The target is the sporulation protein YabP from Eubacteriales.

Target sequence: MQNDTHTLILEARSSLRISGVKDIGSFSETKIILDTVMGELTVRGEELHVVGLDPDTGDFSMTGKVRSLLYSRFSSRENMIGRLFR

Starting minibinder sequence: MRVELTFPLGEPPEILVEFDPDSPRLNLARFGPDGAILARVSIDIHEDEVPRDLAALAQGPEAFARAVREYREREAAQ

The two are predicted to dock like this:
Amino acid sequence: MQNDTHTLILEARSSLRISGVKDIGSFSETKIILDTVMGELTVRGEELHVVGLDPDTGDFSMTGKVRSLLYSRFSSRENMIGRLFR
Amino acid sequence: MRVELTFPLGEPPEILVEFDPDSPRLNLARFGPDGAILARVSIDIHEDEVPRDLAALAQGPEAFARAVREYREREAAQ
Repeated sequence: MQNDTHTLILEARSSLRISGVKDIGSFSETKIILDTVMGELTVRGEELHVVGLDPDTGDFSMTGKVRSLLYSRFSSRENMIGRLFR
Repeated sequence: MRVELTFPLGEPPEILVEFDPDSPRLNLARFGPDGAILARVSIDIHEDEVPRDLAALAQGPEAFARAVREYREREAAQ
């Protein structure tokens, strides 16, 4: 349907489904960078695996242990992950 | 635990959601245009619920600031 909004659903910190994804910028087992309708989204974690992206709907799925989600066009904010909340 | 965030259309947010690996706690932060932390909170989540502060984070800076203030007031009352 229309991607008028961006919705993210995380199940048990191990299954992530996201709508409004335009492209996968990069991926590894510890970091996945997505280009979304709400800007760049960086997912960090462990054992991250892309399940798929439906290019017609923008529906994205992945698995793995998710530790953080960062919405920022300034990647320097990544240096703050894990340091803000000690 | 199930976390669901829905963002209204508009300017892309500058936010961080961090999951504590050892507890059912979420760390939430919102940044300003200069990189400064506008608001932050650590909240405990209940099974099968989306915490109010998490939903407010996705809705915008005013909603999040209000939710953080209300959370801190509840913590101080305990």

All structures were computed, as was every verdict on whether a change strengthened, weakened or preserved binding; nothing was measured.

The first round made the swap D34L in a binder loop, where the aspartate only grazed the target's R77. The predicted effect was negative, and the starting design remained the baseline. Leucine made equally little contact with R77. Elsewhere, binder L16 picked up target F85, while binder E18 lost a hydrogen bond to the backbone of target G82. The swap may have given up a mild charge attraction without finding a surface to bury the leucine.

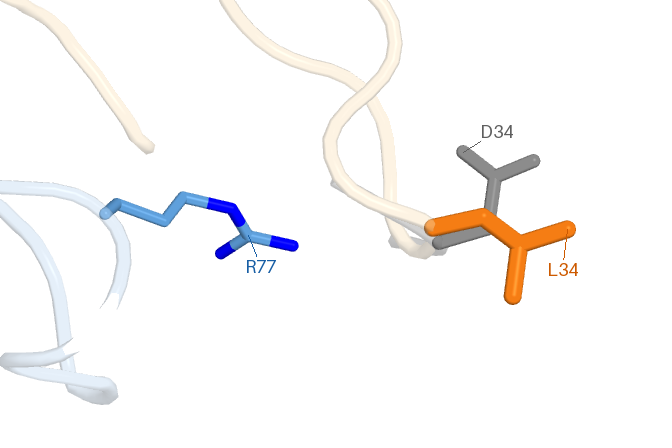
D34L is shown near target R77, with the old side chain gray, the new one orange and the target blue. Only one of the repeated predictions is pictured each time, with dashes for its possible hydrogen bonds; only those that persist from model to model count as bonds in the text.

Round two combined I15L, F19E and R25L. In the binder's second strand, I15 paired its backbone with target Y71 and leaned on its ring, while F19 paired with R67 and packed against L10, V66, R67 and L69. Binder R25 brushed target R13. The variant ranked far lower and could not be placed reliably on the target. Putting a carboxylate on a largely nonpolar patch was a plausible cost, though the swaps were not separated.

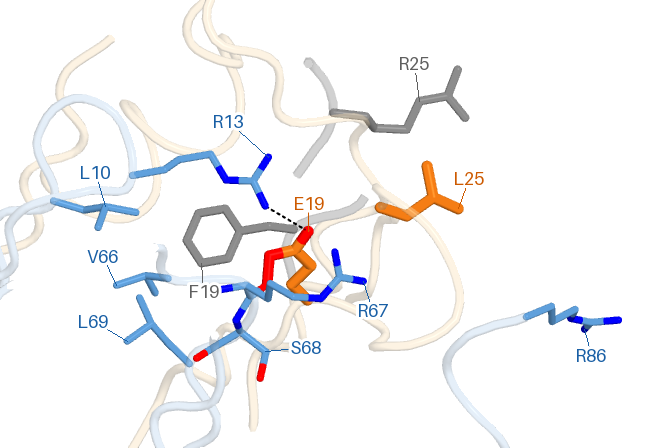
F19E and R25L appear with target L10, R13, V66 to L69 and R86.

In round three came V3L, I15E and R25E. V3, in the binder's first strand, formed a backbone hydrogen bond with target L10; I15 and R25 lay by target Y71 and R13 as before. This design came out far behind in the prediction, with no dependable pose. Both strand positions had lost β-branched side chains, which favor an extended backbone, so strand pairing may have suffered.

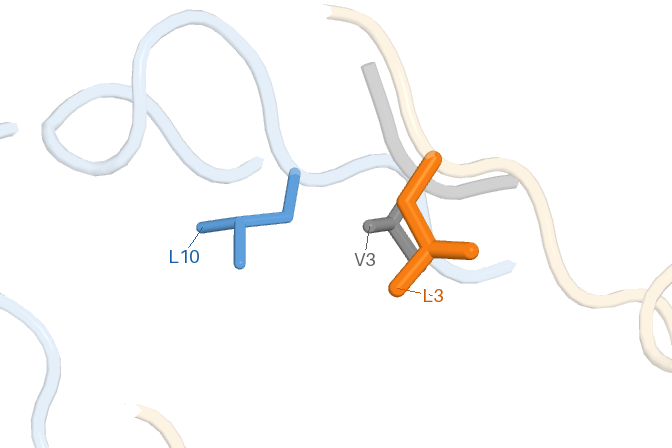
V3L is drawn beside target L10.

Round four tried F31V, P33L and R40Q. F31, in the binder's third strand, rested on target R77 and M80, and loop residue P33 skimmed R77. R40, in the fourth strand, packed against target F85 and hydrogen-bonded to the backbone of L84. The result was far inferior by the score, and its placement was uncertain. Valine may have been too short to cover the target's helix, or the loop may have needed its rigid proline.

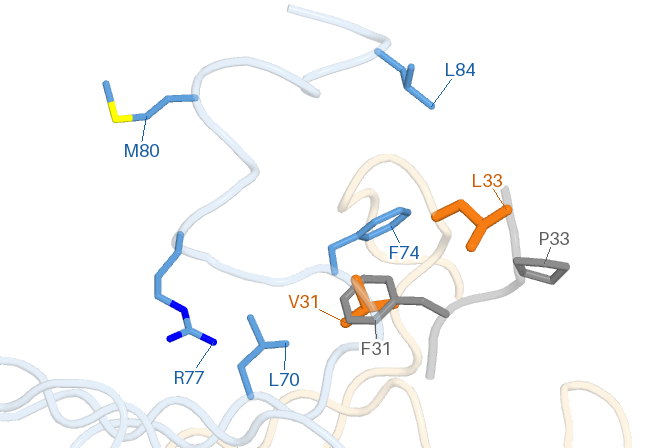
F31V and P33L are shown with target L70, F74, R77, M80 and L84.

The swaps of round five were R30Y, I37V and R40A. Binder R30 had no lasting target contact, loop residue I37 lay against target M80 and L84, and R40 met L84 and F85. The design ranked higher, and all three swaps entered the baseline. Y30 stayed clear of the target, V37 kept only L84, and A40 packed against L84 and F85. The hydrogen bond from R40 disappeared, as did those from binder E18 and G32. Smaller nonpolar side chains may have seated the target's helix more comfortably, but Y30 could also have helped the binder's own fold.

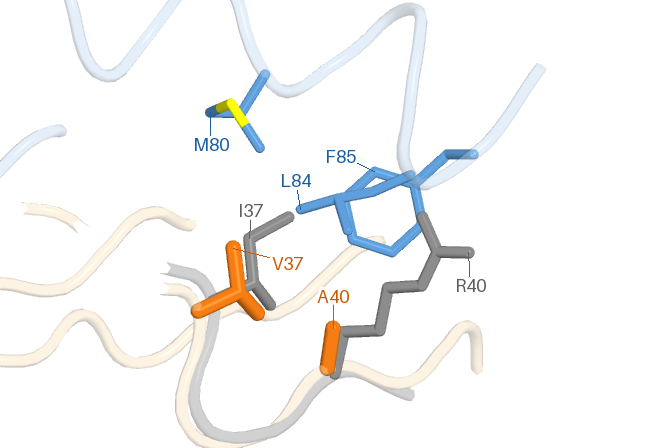
R40A and I37V face target M80, L84 and F85.

Round six made the single swap P51R in the binder's helix, at a position with no steady hold on the target. The predicted effect was strongly positive, and R51 joined the baseline. Arginine did not engage the target either, although binder S42 now packed against target F85. The contacts hardly explained so large a gain. Proline lacks the amide hydrogen used in helical bonding, so its removal may have steadied the binder.

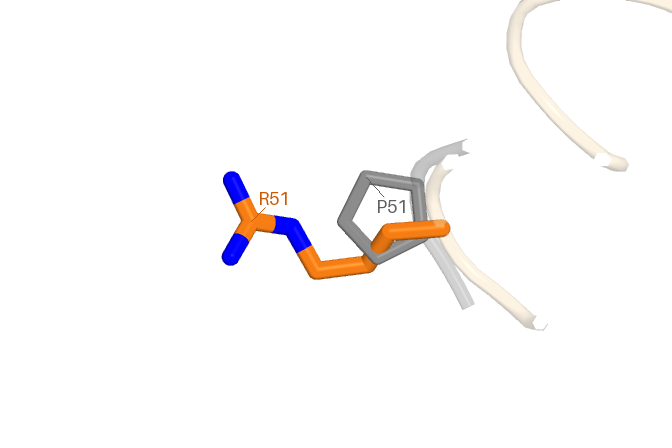
P51R is shown with no target residue close enough to draw.

Another proline was replaced in round seven, by P24D, in a binder loop that made no regular target contact at that position. The variant came out behind in the prediction and was set aside. Aspartate found no partner, and binder V3 lost its packing against target L10. This proline may have usefully stiffened its loop.

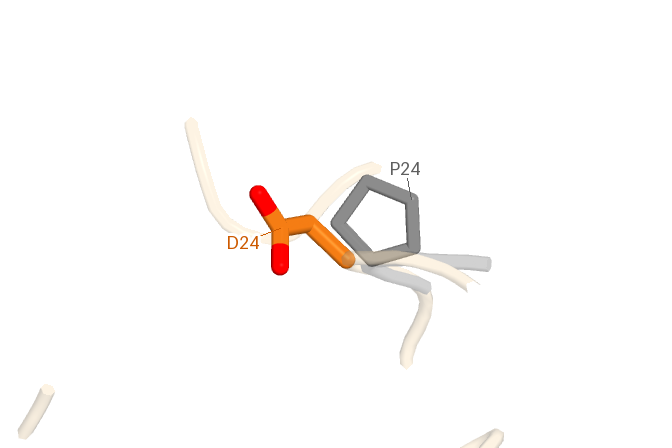
P24D appears without any target residue in drawing range.

Round eight brought together R2E, P8V and V17Y. Binder R2 lay across target I9 and E11 and formed a salt bridge with the latter. P8 just reached target M38, and V17 both paired with and packed against target L69. The design ranked far lower, with no trustworthy pose. Likely liabilities were a glutamate facing E11 and a bulky tyrosine crowding L69, though neither was tested alone.

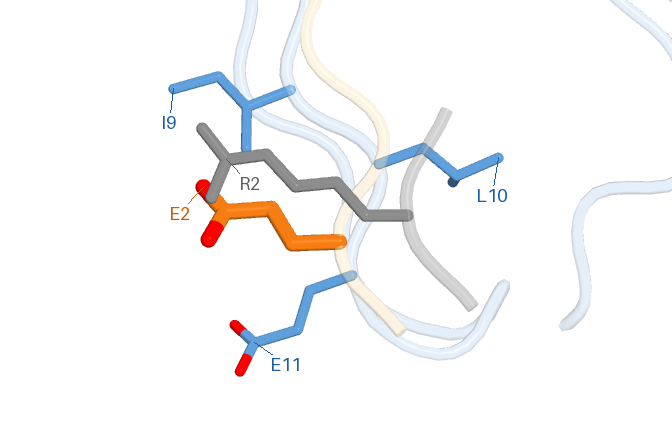
R2E is drawn with target I9, L10 and E11.

Round nine tested I15L alone, at the binder position that paired with and rested on target Y71. It proved far inferior by the score and was dropped. Leucine kept both interactions, but packing was lost between binder L5 and target L8, F31 and M80, and S42 and F85, despite some new contacts elsewhere. Since leucine and isoleucine are isomers, shape was the probable issue: branching at the β-carbon may have held this strand in a better position. That would also fit the failures in rounds two and three.

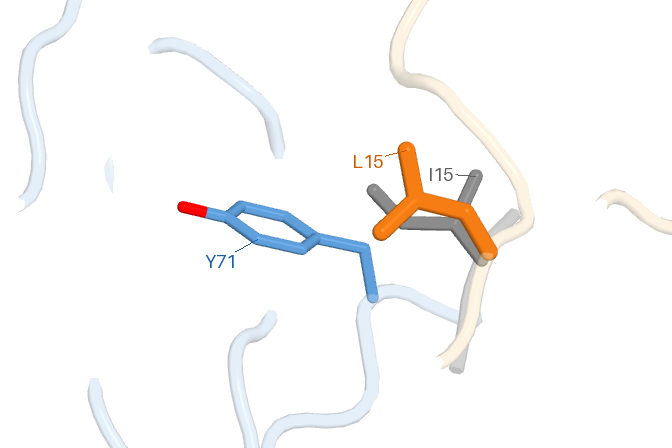
I15L is shown against target Y71.

For round ten the swaps were E14D, F19Q and P21A. Binder E14 hydrogen-bonded to target S72 and formed a salt bridge with R77. F19, still paired with R67, now packed against target L10, R13 and R67, and P21 touched target R86. The predicted effect was strongly negative, and no reliable complex emerged. Losing the aromatic ring while loosening the neighboring loop may have undermined that end of the strand.

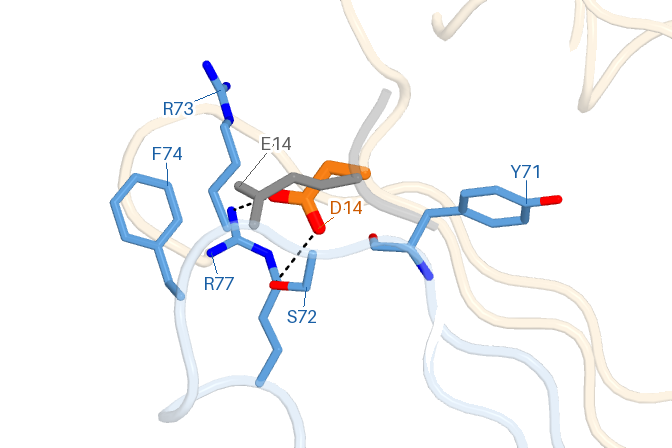
E14D appears with target Y71 to F74 and R77.

Round eleven combined M1F, L16F and F19Q. Binder M1 made a backbone hydrogen bond with target A12, L16 lay on target L70 and I81, and F19 covered L10, R13 and R67. This variant ranked lower. F1 kept the backbone bond, and F16 extended its reach to target S68 and F85. Q19 held the pairing with R67 and hydrogen-bonded to R13, but no longer touched L10. The added contacts perhaps failed to repay the loss of nonpolar cover there.

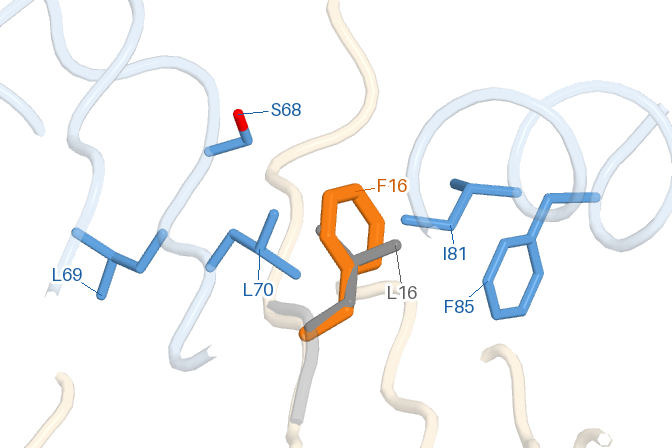
L16F is drawn among target S68, L69, L70, I81 and F85.

In round twelve, P12E, F31K and S42N were introduced. Binder P12 sat against target M38 and G39, F31 against R77 and M80, and S42 against F85. The design fell far behind in the prediction and lacked a credible pose. Charges had replaced two nonpolar rings, and lysine may also have been repelled by R77, but the individual costs could not be told apart.

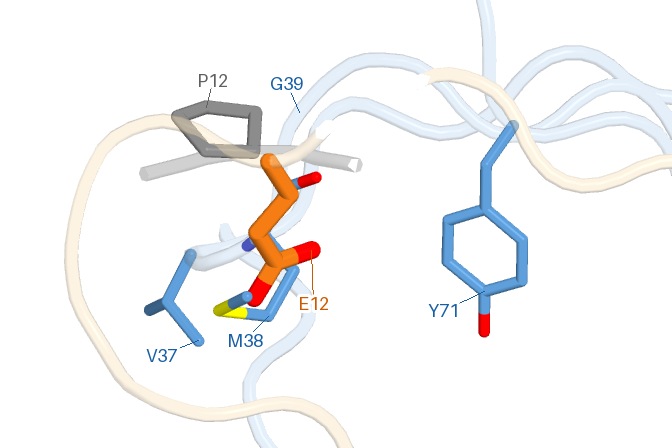
P12E is shown near target V37, M38, G39 and Y71, with the variant overlaid on the baseline's pose.

Round thirteen tried V3I, F7P and E14D. Binder V3 paired with and packed against target L10. F7 paired with target H6 and nestled among H6, M38 and Y71, while E14 engaged S72 and R77. The outcome was inferior by the score. D14 preserved the hydrogen bond and salt bridge, but the first strand slipped by two residues: binder M1 now paired with target L10, I3 with L8, and L5 with H6. Binder R2 left E11, and P7 touched target D4, V37 and M38. Proline cannot donate a backbone hydrogen bond, making it the likeliest cause of the slip.

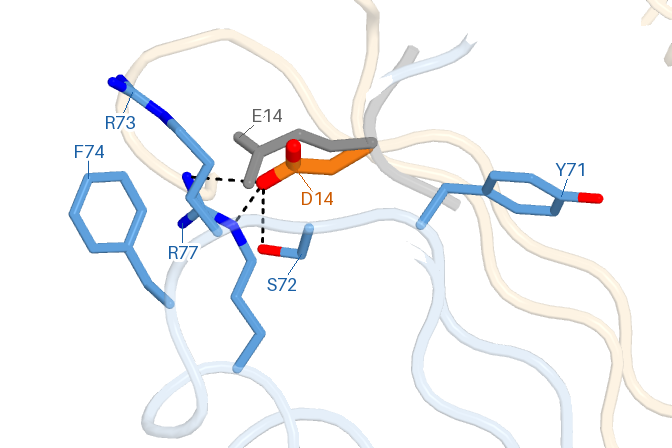
E14D is drawn alongside target Y71, S72, R73, F74 and R77.

Round fourteen changed consecutive binder residues with P8W, L9K and G10A. L9 had packed against target D4, while P8 and G10 made glancing contact with M38. The predicted effect was negative. W8 reached target T5, but K9 left D4 despite its opposite charge and merely brushed M38. A10 had no stable contact, and binder L5 stopped packing against target L8. The proline and glycine may have shaped the turn that presented the leucine.

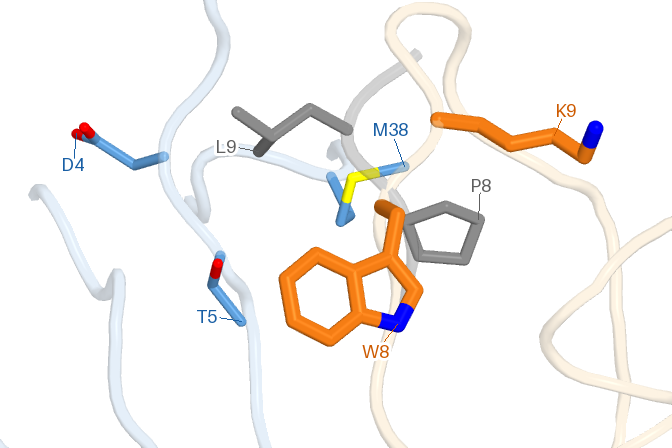
L9K and P8W appear with target D4, T5 and M38.

D44S, in round fifteen, altered a residue of the binder's fourth strand that had no persistent target contact. The ranking was essentially unchanged, and the baseline kept its aspartate. Serine also stayed off the target, suggesting that the charge here mattered little.

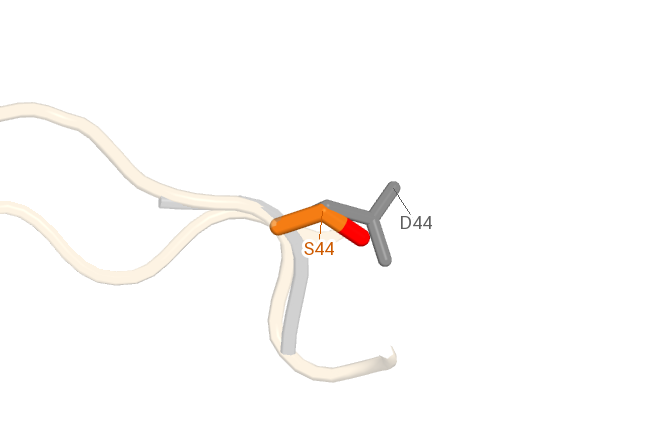
D44S is shown with no target residue near enough to include.

Round sixteen combined I15V, I45R and D53T. Binder I15 paired with and packed against target Y71, whereas I45 in a loop and D53 in the helix had no steady target contact. The design came out ahead in the prediction and became the baseline. V15 kept both interactions with Y71, and T53 remained off the target. R45 approached the like charge of target R13, and binder L5 lost its packing against L8, so the contacts did not account for the gain. Valine's success was consistent with a preference for β-branching, although no one swap could be credited.

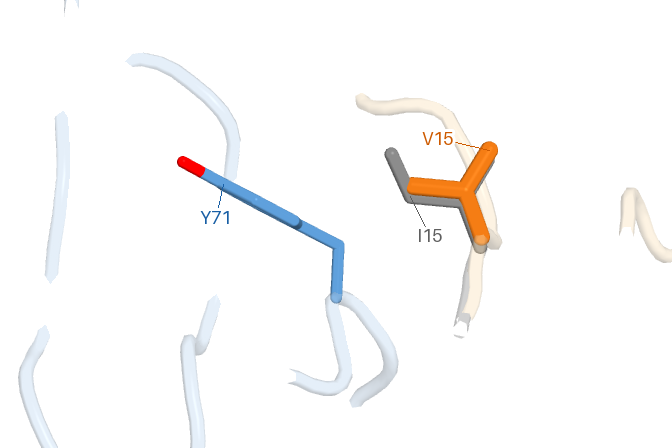
I15V is drawn next to target Y71.

That design was the best overall, with a confidently modelled interface and a predicted rank far above the start. It carried I15V, R30Y, I37V, R40A, I45R, P51R and D53T.

Final sequence: MRVELTFPLGEPPEVLVEFDPDSPRLNLAYFGPDGAVLAAVSIDRHEDEVRRTLAALAQGPEAFARAVREYREREAAQ

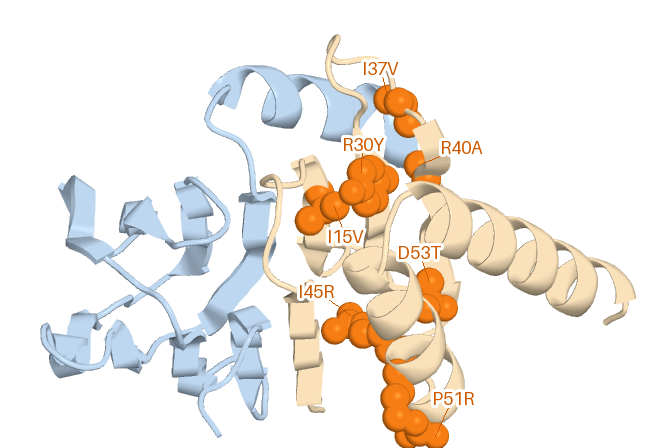
The whole final complex shows the target in pale blue and the binder in pale orange, with side chains that differ from the start as orange spheres.

Against YabP, the predictions favored a binder that paired with two target strands. Binder positions 1, 3, 5 and 7 followed target A12, L10, L8 and H6, while 15, 17 and 19 followed Y71, L69 and R67. The preferred side chains were β-branched at 15, compact and nonpolar at 3 and 17, and aromatic at 7 and 19. Arginine at 2 and an acidic residue at 14 complemented target E11 and R77. The target's helix was covered by L16, F31 and the small V37 and A40, while L9 and P12 met the loop around target M38.

The predictions disfavored leucine at 15 or 34 and aspartate at 24, each tested alone. Combined swaps also cautioned against proline at 7, acid at 2, and polar replacements for F19 or F31. The largest predicted gain came from arginine in place of proline at 51, away from the interface, suggesting that the binder's own fold deserved as much care as its contacts.